# Minibinder design against a DUF1905 protein

The target is a DUF1905 domain-containing protein from Bacteroidota. Its site spans strands, loops and a helical stretch, mixing methionines and aromatic residues with polar and charged groups.

Target sequence: MEELLVSKKYQLQRMAGKGGWTFIVISEIRKDIPKKAGLVKVKGRIDDYELMGCNLMSMATGQLFLPVKAEIRKKIKKEAGDWVTVVLYADESALTIPEELIECLQDEPKAWANFQKLAEGAQKEYRDWVYAAKKDETKVSRIAKMIEMLLQGKRLTGDRPI

The starting binder, a helical protein of 86 residues: DVREGLKNSLRIAEEMLEMFKDENVDRKEIEEYAKPAAAQFFEFAKENLKDEEIKKELAELEEKVDKSSPEEALKEIIEFLKKVLQ

Structure prediction before any mutation:
Amino acid sequence: MEELLVSKKYQLQRMAGKGGWTFIVISEIRKDIPKKAGLVKVKGRIDDYELMGCNLMSMATGQLFLPVKAEIRKKIKKEAGDWVTVVLYADESALTIPEELIECLQDEPKAWANFQKLAEGAQKEYRDWVYAAKKDETKVSRIAKMIEMLLQGKRLTGDRPI
Amino acid sequence: DVREGLKNSLRIAEEMLEMFKDENVDRKEIEEYAKPAAAQFFEFAKENLKDEEIKKELAELEEKVDKSSPEEALKEIIEFLKKVLQ
């Protein structure tokens, strides 16, 4: 059962100074929510963009903020000063790998073993990349390449991913 | 108030740095969060630290961190925070 954390509108803000990070401050979240290194794992949506496997971050003040990447801003066509609708749930679920992908990896036992050794974030990167394909041919090609990389013990976003 | 914010920042930075030491942790993922964490620290510190000598040290720290890897940046920020909190 995933806890609803927020469902409201927020204004995108930009951090002062270097870096130019765009973010939103979320102050409505209970103070006893579990954190790891100041991170709270969440999921949900920002406007029409689905948020999966992301984190809220702690501010020095104790408030939480959500960094909003340029990729997200481009897709929702928003920038600092604009308002977004945000719905967030606590993400207490284990990382879910589609059965289809598991079966493909299990046909190559060394690739499957290397995949299981990857940190959760690296596993998520492979899953998200494969399932971002819009055509079945592209998905199949990405699975084949994923297996090739896993046999070499590599993650998708290593030093020179494709 | 300000001191508690500095203590929170120190705890967060130390915890993130410990994650870099774990051989099974996704280093690229930690780097993705370390950068906005550092930016938030500098925004907080610039807003709240008023001593001119400390502000000068903070500006120097920000320049050094800008030239550093995310892991080294956390180490530098931790060192600064420990100095100020003593």

All structures and outcomes here come from computation, and no affinity has been measured. Each round makes changes to the best binder so far, called the template.

## Round 1

Changing lysine 28 to proline, tyrosine 33 to phenylalanine and alanine 39 to leucine gives a variant predicted to bind less strongly than the template. Phe33 still lies against target Leu39 and Asn55, but loses the tyrosine's hydrogen bond to Asn55 and its contact with target Met57. Binder Leu39 meets target Trp21, while Pro28 makes no lasting contact and may strain helix 2. The template is kept.

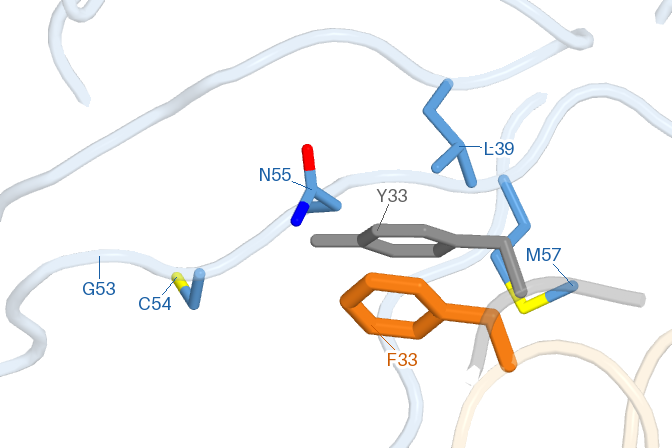
Tyrosine 33 to phenylalanine near target Leu39, Asn55 and Met57, with the old side chain gray, the new one orange and target residues blue. Only one of the repeated predictions is pictured each time, with dashes for its possible hydrogen bonds; a bond that most other predictions lack is treated as absent in the text.

## Round 2

With asparagine 24 to aspartate, alanine 39 to glycine and phenylalanine 44 to proline, the predicted association is far weaker. No reliable complex emerges, and the changes are dropped. In the template, Phe44 rests on target Ala60 and Thr61, while the other two residues only graze the target. Glycine and proline both tend to destabilize helices, so helix 2 may suffer.

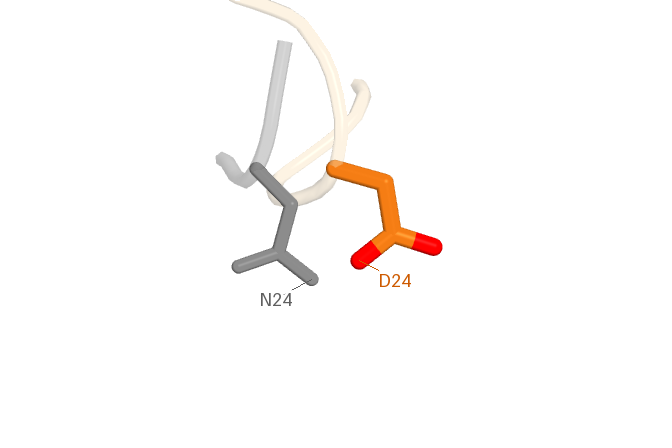
Asparagine 24 to aspartate, with no target residue near enough to draw.

## Round 3

With methionine 16 to phenylalanine, methionine 19 to isoleucine, aspartate 26 to asparagine and glutamate 62 to serine, the binder is expected to bind far less avidly. Its placement becomes uncertain, and the template stays. Met19 normally touches target Ala37, and Asp26 pairs with target Arg155 despite the like charge of target Glu125 nearby. Either contact may be disturbed, but no single change can be blamed.

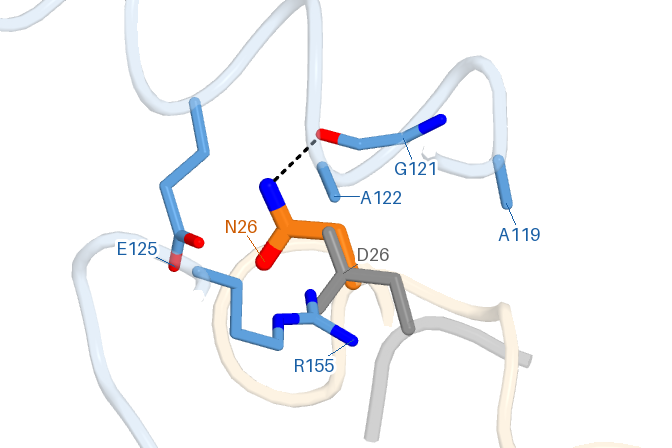
Aspartate 26 to asparagine near target Gly121, Glu125 and Arg155.

## Round 4

For alanine 39 to proline and glutamate 43 to arginine, predicted binding strength shrinks sharply. The variant finds no convincing position and is discarded. The template's Glu43 lies on target Met15 and hydrogen bonds to the backbone of target Ala16. Arginine may fit poorly there, or proline may kink helix 2.

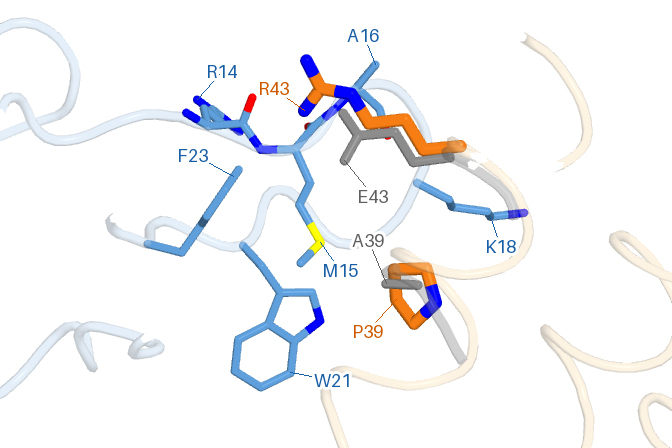
Glutamate 43 to arginine and alanine 39 to proline near target Met15, Ala16 and Trp21.

## Round 5

Proline 36 to glutamate with phenylalanine 44 to tyrosine is flagged as far looser in prediction. Lacking a dependable bound structure, the variant is set aside. Pro36 sits on target Trp21 and Met57, a nonpolar patch where burying a charge would probably be costly. The hydroxyl added at binder position 44 cannot be judged separately here.

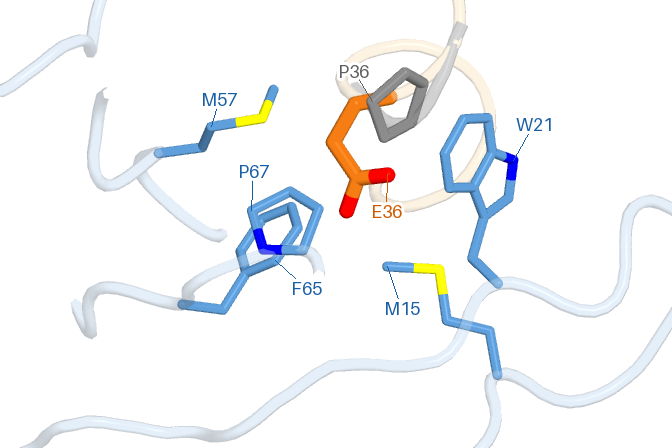
Proline 36 to glutamate near target Trp21, Met57 and Phe65.

## Round 6

If glycine 5 to arginine, glutamate 29 to proline, proline 36 to tyrosine and aspartate 66 to glutamate are tested together, the variant is predicted to fall far behind. Its binding mode is unresolved, and the template remains. Tyrosine may be too rigid and bulky beside target Trp21, Pro29 may distort helix 2, and Glu66 may upset the salt bridge to target Lys18.

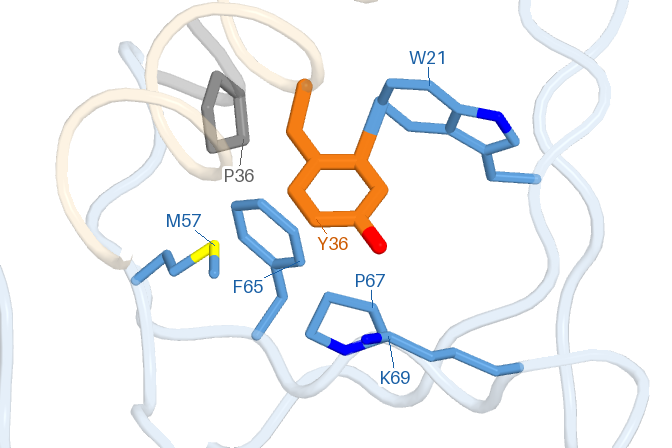
Proline 36 to tyrosine near target Trp21, Met57 and Pro67.

## Round 7

Changing serine 9 to tyrosine and aspartate 66 to glutamate gives a variant modelled to bind far less strongly. It cannot be placed reliably, and neither change is kept. Ser9 just brushes target Ala60, where a large ring might clash. Glu66 preserves the charge facing target Lys18, though its extra length could alter that pairing.

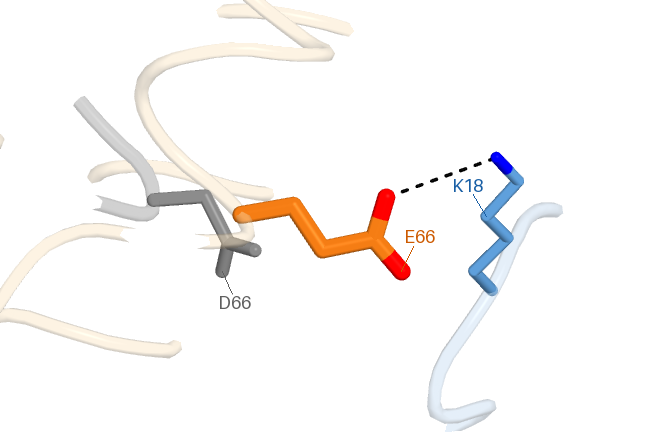
Aspartate 66 to glutamate beside target Lys18.

## Round 8

In the variant with glutamate 15 to tyrosine, arginine 27 to glutamine, proline 36 to glycine and phenylalanine 44 to tryptophan, the computed association is far weaker. No trustworthy complex forms, so the template stands. Three contacts are at risk together: Glu15 with target Ala37, Pro36 with target Trp21 and Met57, and Phe44 with target Ala60 and Thr61. Glycine plausibly leaves the nonpolar patch uncovered.

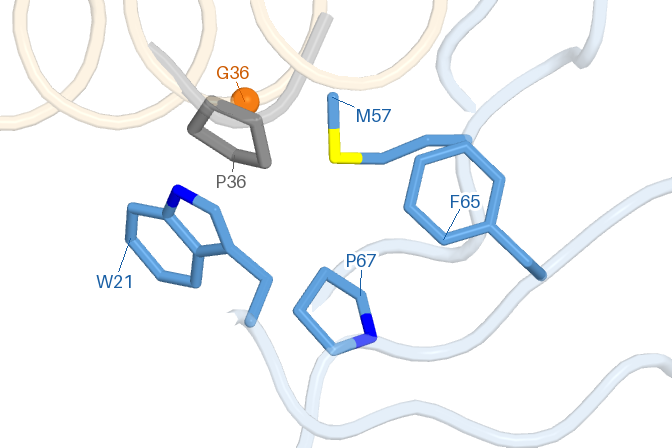
Proline 36 to glycine near target Trp21, Met57, Phe65 and Pro67.

## Round 9

With glutamate 43 to glutamine and phenylalanine 44 to tyrosine, the binder is expected to bind more avidly, and it becomes the template. Gln43 retains the contacts with target Met15 and Ala16, and Tyr44 those with target Ala60 and Thr61. Binder Glu15 even loses its hydrogen bond to the target Ala37 backbone, so these contacts do not explain the gain. Tyr44 is tolerated here, which points toward Glu36 as the trouble in round 5.

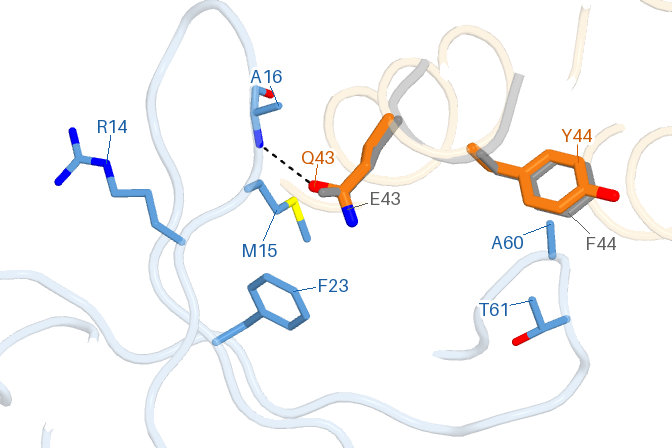
Glutamate 43 to glutamine and phenylalanine 44 to tyrosine near target Met15, Ala16, Ala60 and Thr61.

## Round 10

For tyrosine 33 to leucine, lysine 35 to tyrosine, lysine 46 to methionine and glutamate 62 to glutamine, predicted binding strength roughly persists. Leu33 covers target Leu39, Asn55 and Met57 without the former hydrogen bonds, suggesting these are dispensable. Tyr35 settles against target Trp21, perhaps offsetting contacts that binder Glu63 and Asp66 lose with target Lys18. The template is unchanged.

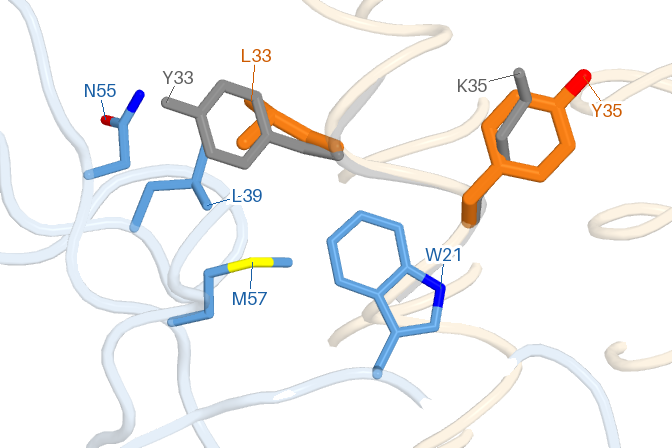
Tyrosine 33 to leucine and lysine 35 to tyrosine near target Trp21, Leu39, Asn55 and Met57.

## Round 11

Aspartate 22 to lysine with glutamate 63 to lysine is predicted to give a looser complex, and is not adopted. Binder position 22 has no stable contact before or after. Lys63 gives up the salt bridge to target Lys18, a plausible cause. Elsewhere, Pro36 reaches target Phe65, but Tyr33 loses a hydrogen bond to the target Asn55 backbone and Asp66 no longer nestles against target Lys18.

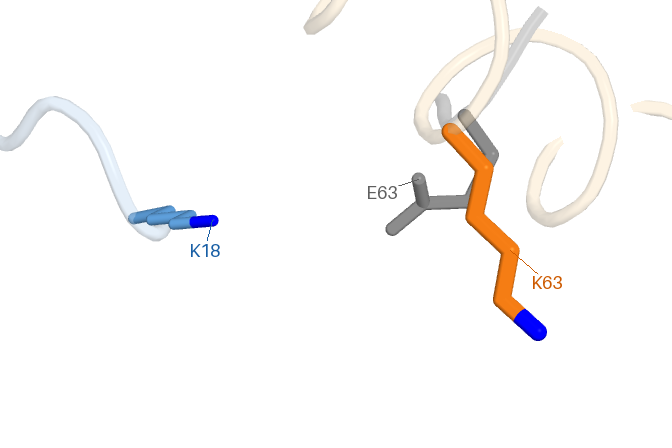
Glutamate 63 to lysine beside target Lys18.

## Round 12

If aspartate 22 to phenylalanine, tyrosine 33 to phenylalanine, lysine 35 to tyrosine and alanine 39 to lysine are tested, the variant is expected to trail far behind. It has no clear docking position and is dropped. Lys39 may crowd target Met15 and Trp21 with a long, charged side chain, while Phe33 lacks the hydroxyl for bonding to target Asn55.

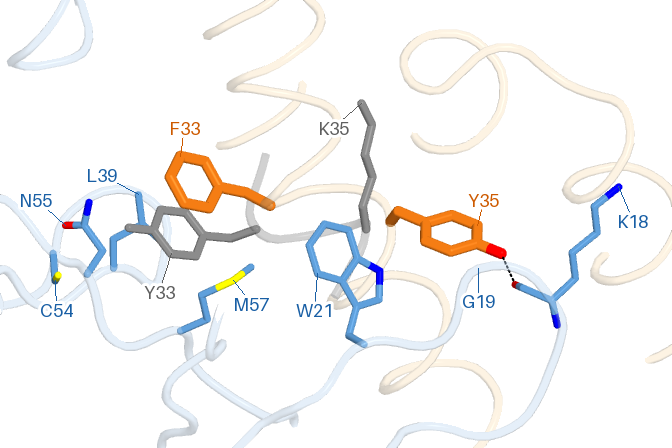
Tyrosine 33 to phenylalanine and lysine 35 to tyrosine near target Trp21, Leu39 and Asn55.

## Round 13

Changing glutamate 15 to methionine, lysine 28 to arginine, tyrosine 33 to alanine and glutamine 40 to lysine gives a variant predicted to bind far less strongly. The complex is poorly defined, and the template holds. Alanine is probably too small to cover target Leu39 and Met57. Lysine may also be unsuitable where Gln40 meets target Met15, Met59, Phe65 and the Ala60 backbone.

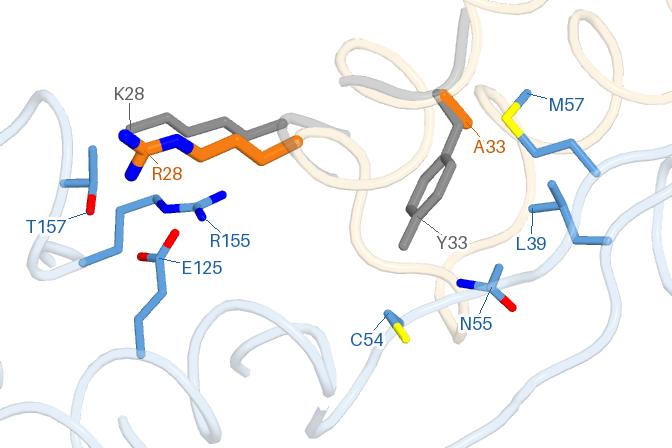
Tyrosine 33 to alanine and lysine 28 to arginine with target Leu39, Met57, Glu125 and Thr157.

## Round 14

In the variant with aspartate 26 to tyrosine, proline 36 to methionine and glutamine 40 to aspartate, the computed association is stronger, making it the template. The binder shifts on the target. Met36 keeps proline's contacts with target Trp21, Met57 and Pro67 and adds Phe65; a flexible nonpolar chain may suit both this patch and the helix.

Tyr26 lies against target Glu125 and Asp128, giving up the salt bridge to target Arg155 but removing a likely repulsion. Asp40 retains target Met59 and the Ala60 hydrogen bond while leaving Met15 and Phe65. Binder Gln43 also loses target Met15, and Glu63 its salt bridge. Credit belongs to the combination.

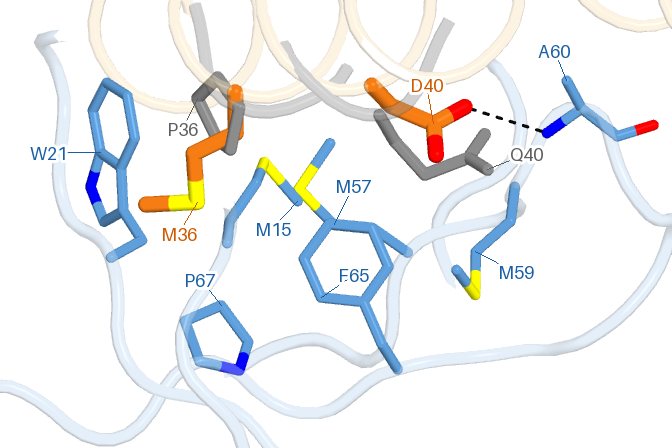
Proline 36 to methionine and glutamine 40 to aspartate near target Trp21, Met57, Ala60 and Phe65.

## Round 15

With glutamate 23 to aspartate, isoleucine 30 to leucine, lysine 35 to glutamine and methionine 36 to isoleucine, the binder is expected to bind much as before. Ile36 reaches the same target residues as methionine, Asp23 keeps a backbone hydrogen bond to target Arg155, and Leu30 stays off the interface. Gln35 loses target Trp21, while gains elsewhere include a salt bridge from Glu32 to target Lys69. The template is retained.

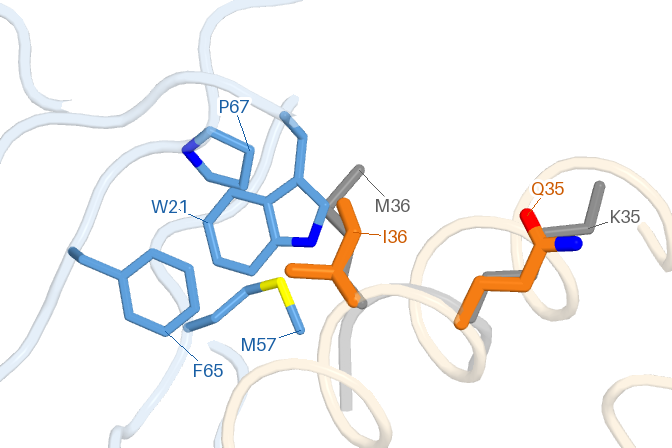
Methionine 36 to isoleucine and lysine 35 to glutamine near target Trp21, Met57, Phe65 and Pro67.

## Round 16

For methionine 16 to phenylalanine, tyrosine 33 to methionine, alanine 38 to methionine and glutamate 57 to alanine, predicted binding strength grows, and all are kept. Phe16 rests on target Met57, which its predecessor only skims. Met33 holds target Leu39 and Met57 but releases Asn55, while binder Met38 and Ala57 make no lasting contact. Binder Glu15 gains a hydrogen bond to the target Gly38 backbone, and Glu32 touches and hydrogen bonds to target Trp21. Better nonpolar fit may contribute, although Phe16 also appears in round 3 and so guarantees nothing.

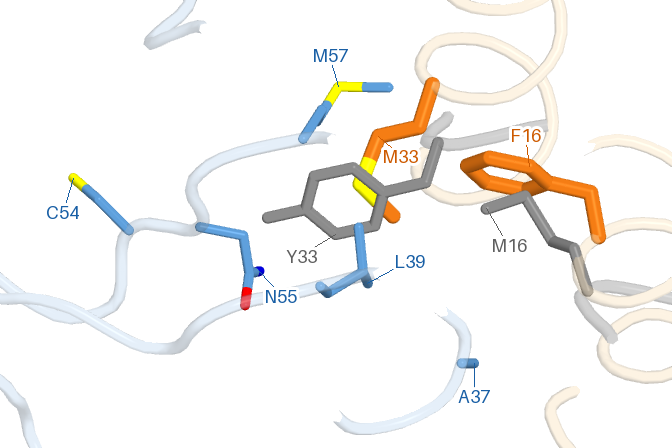
Tyrosine 33 to methionine and methionine 16 to phenylalanine near target Leu39, Asn55 and Met57.

## What the target wants

The best design combines rounds 9, 14 and 16. It is predicted to bind far better than the start, with a confidently modelled interface.

Final sequence: DVREGLKNSLRIAEEFLEMFKDENVYRKEIEEMAKMAMADFFQYAKENLKDEEIKKALAELEEKVDKSSPEEALKEIIEFLKKVLQ

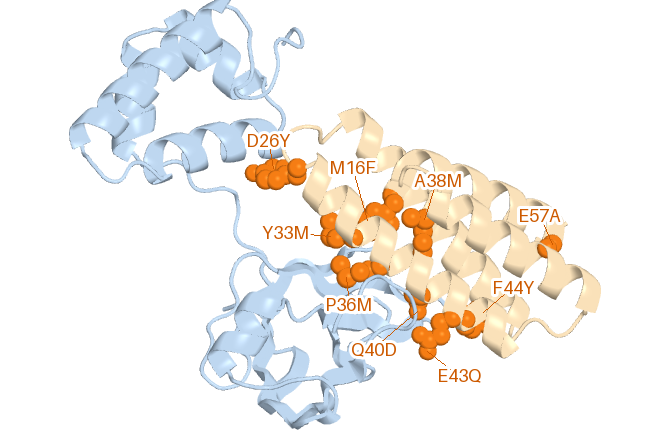
The final complex, with the target pale blue, the binder pale orange and side chains that differ from the start as orange spheres.

The predictions favor nonpolar coverage of target Trp21, Leu39, Met57, Phe65 and Pro67. Binder helix 2 supplies most of it, through methionine or isoleucine at 36 and a sizeable hydrophobic residue at 33, such as methionine, leucine or tyrosine. Ile12, Phe16 and Met19 add packing from helix 1.

Around this core, the favored binder hydrogen bonds to the target backbone through Asn8, Glu15 and Asp40, and to target Trp21 through Glu32. It has a neutral Gln43, tyrosines at 26 and 44, and acidic residues on helix 3 facing target Lys18.

The predictions argue against new prolines in helix 2, glutamate, glycine or tyrosine at binder position 36, alanine at 33, and lysine at 40 or 63. Every variant replacing binder Ala39 also fares worse. Because changes always come in groups, these preferences remain inferences.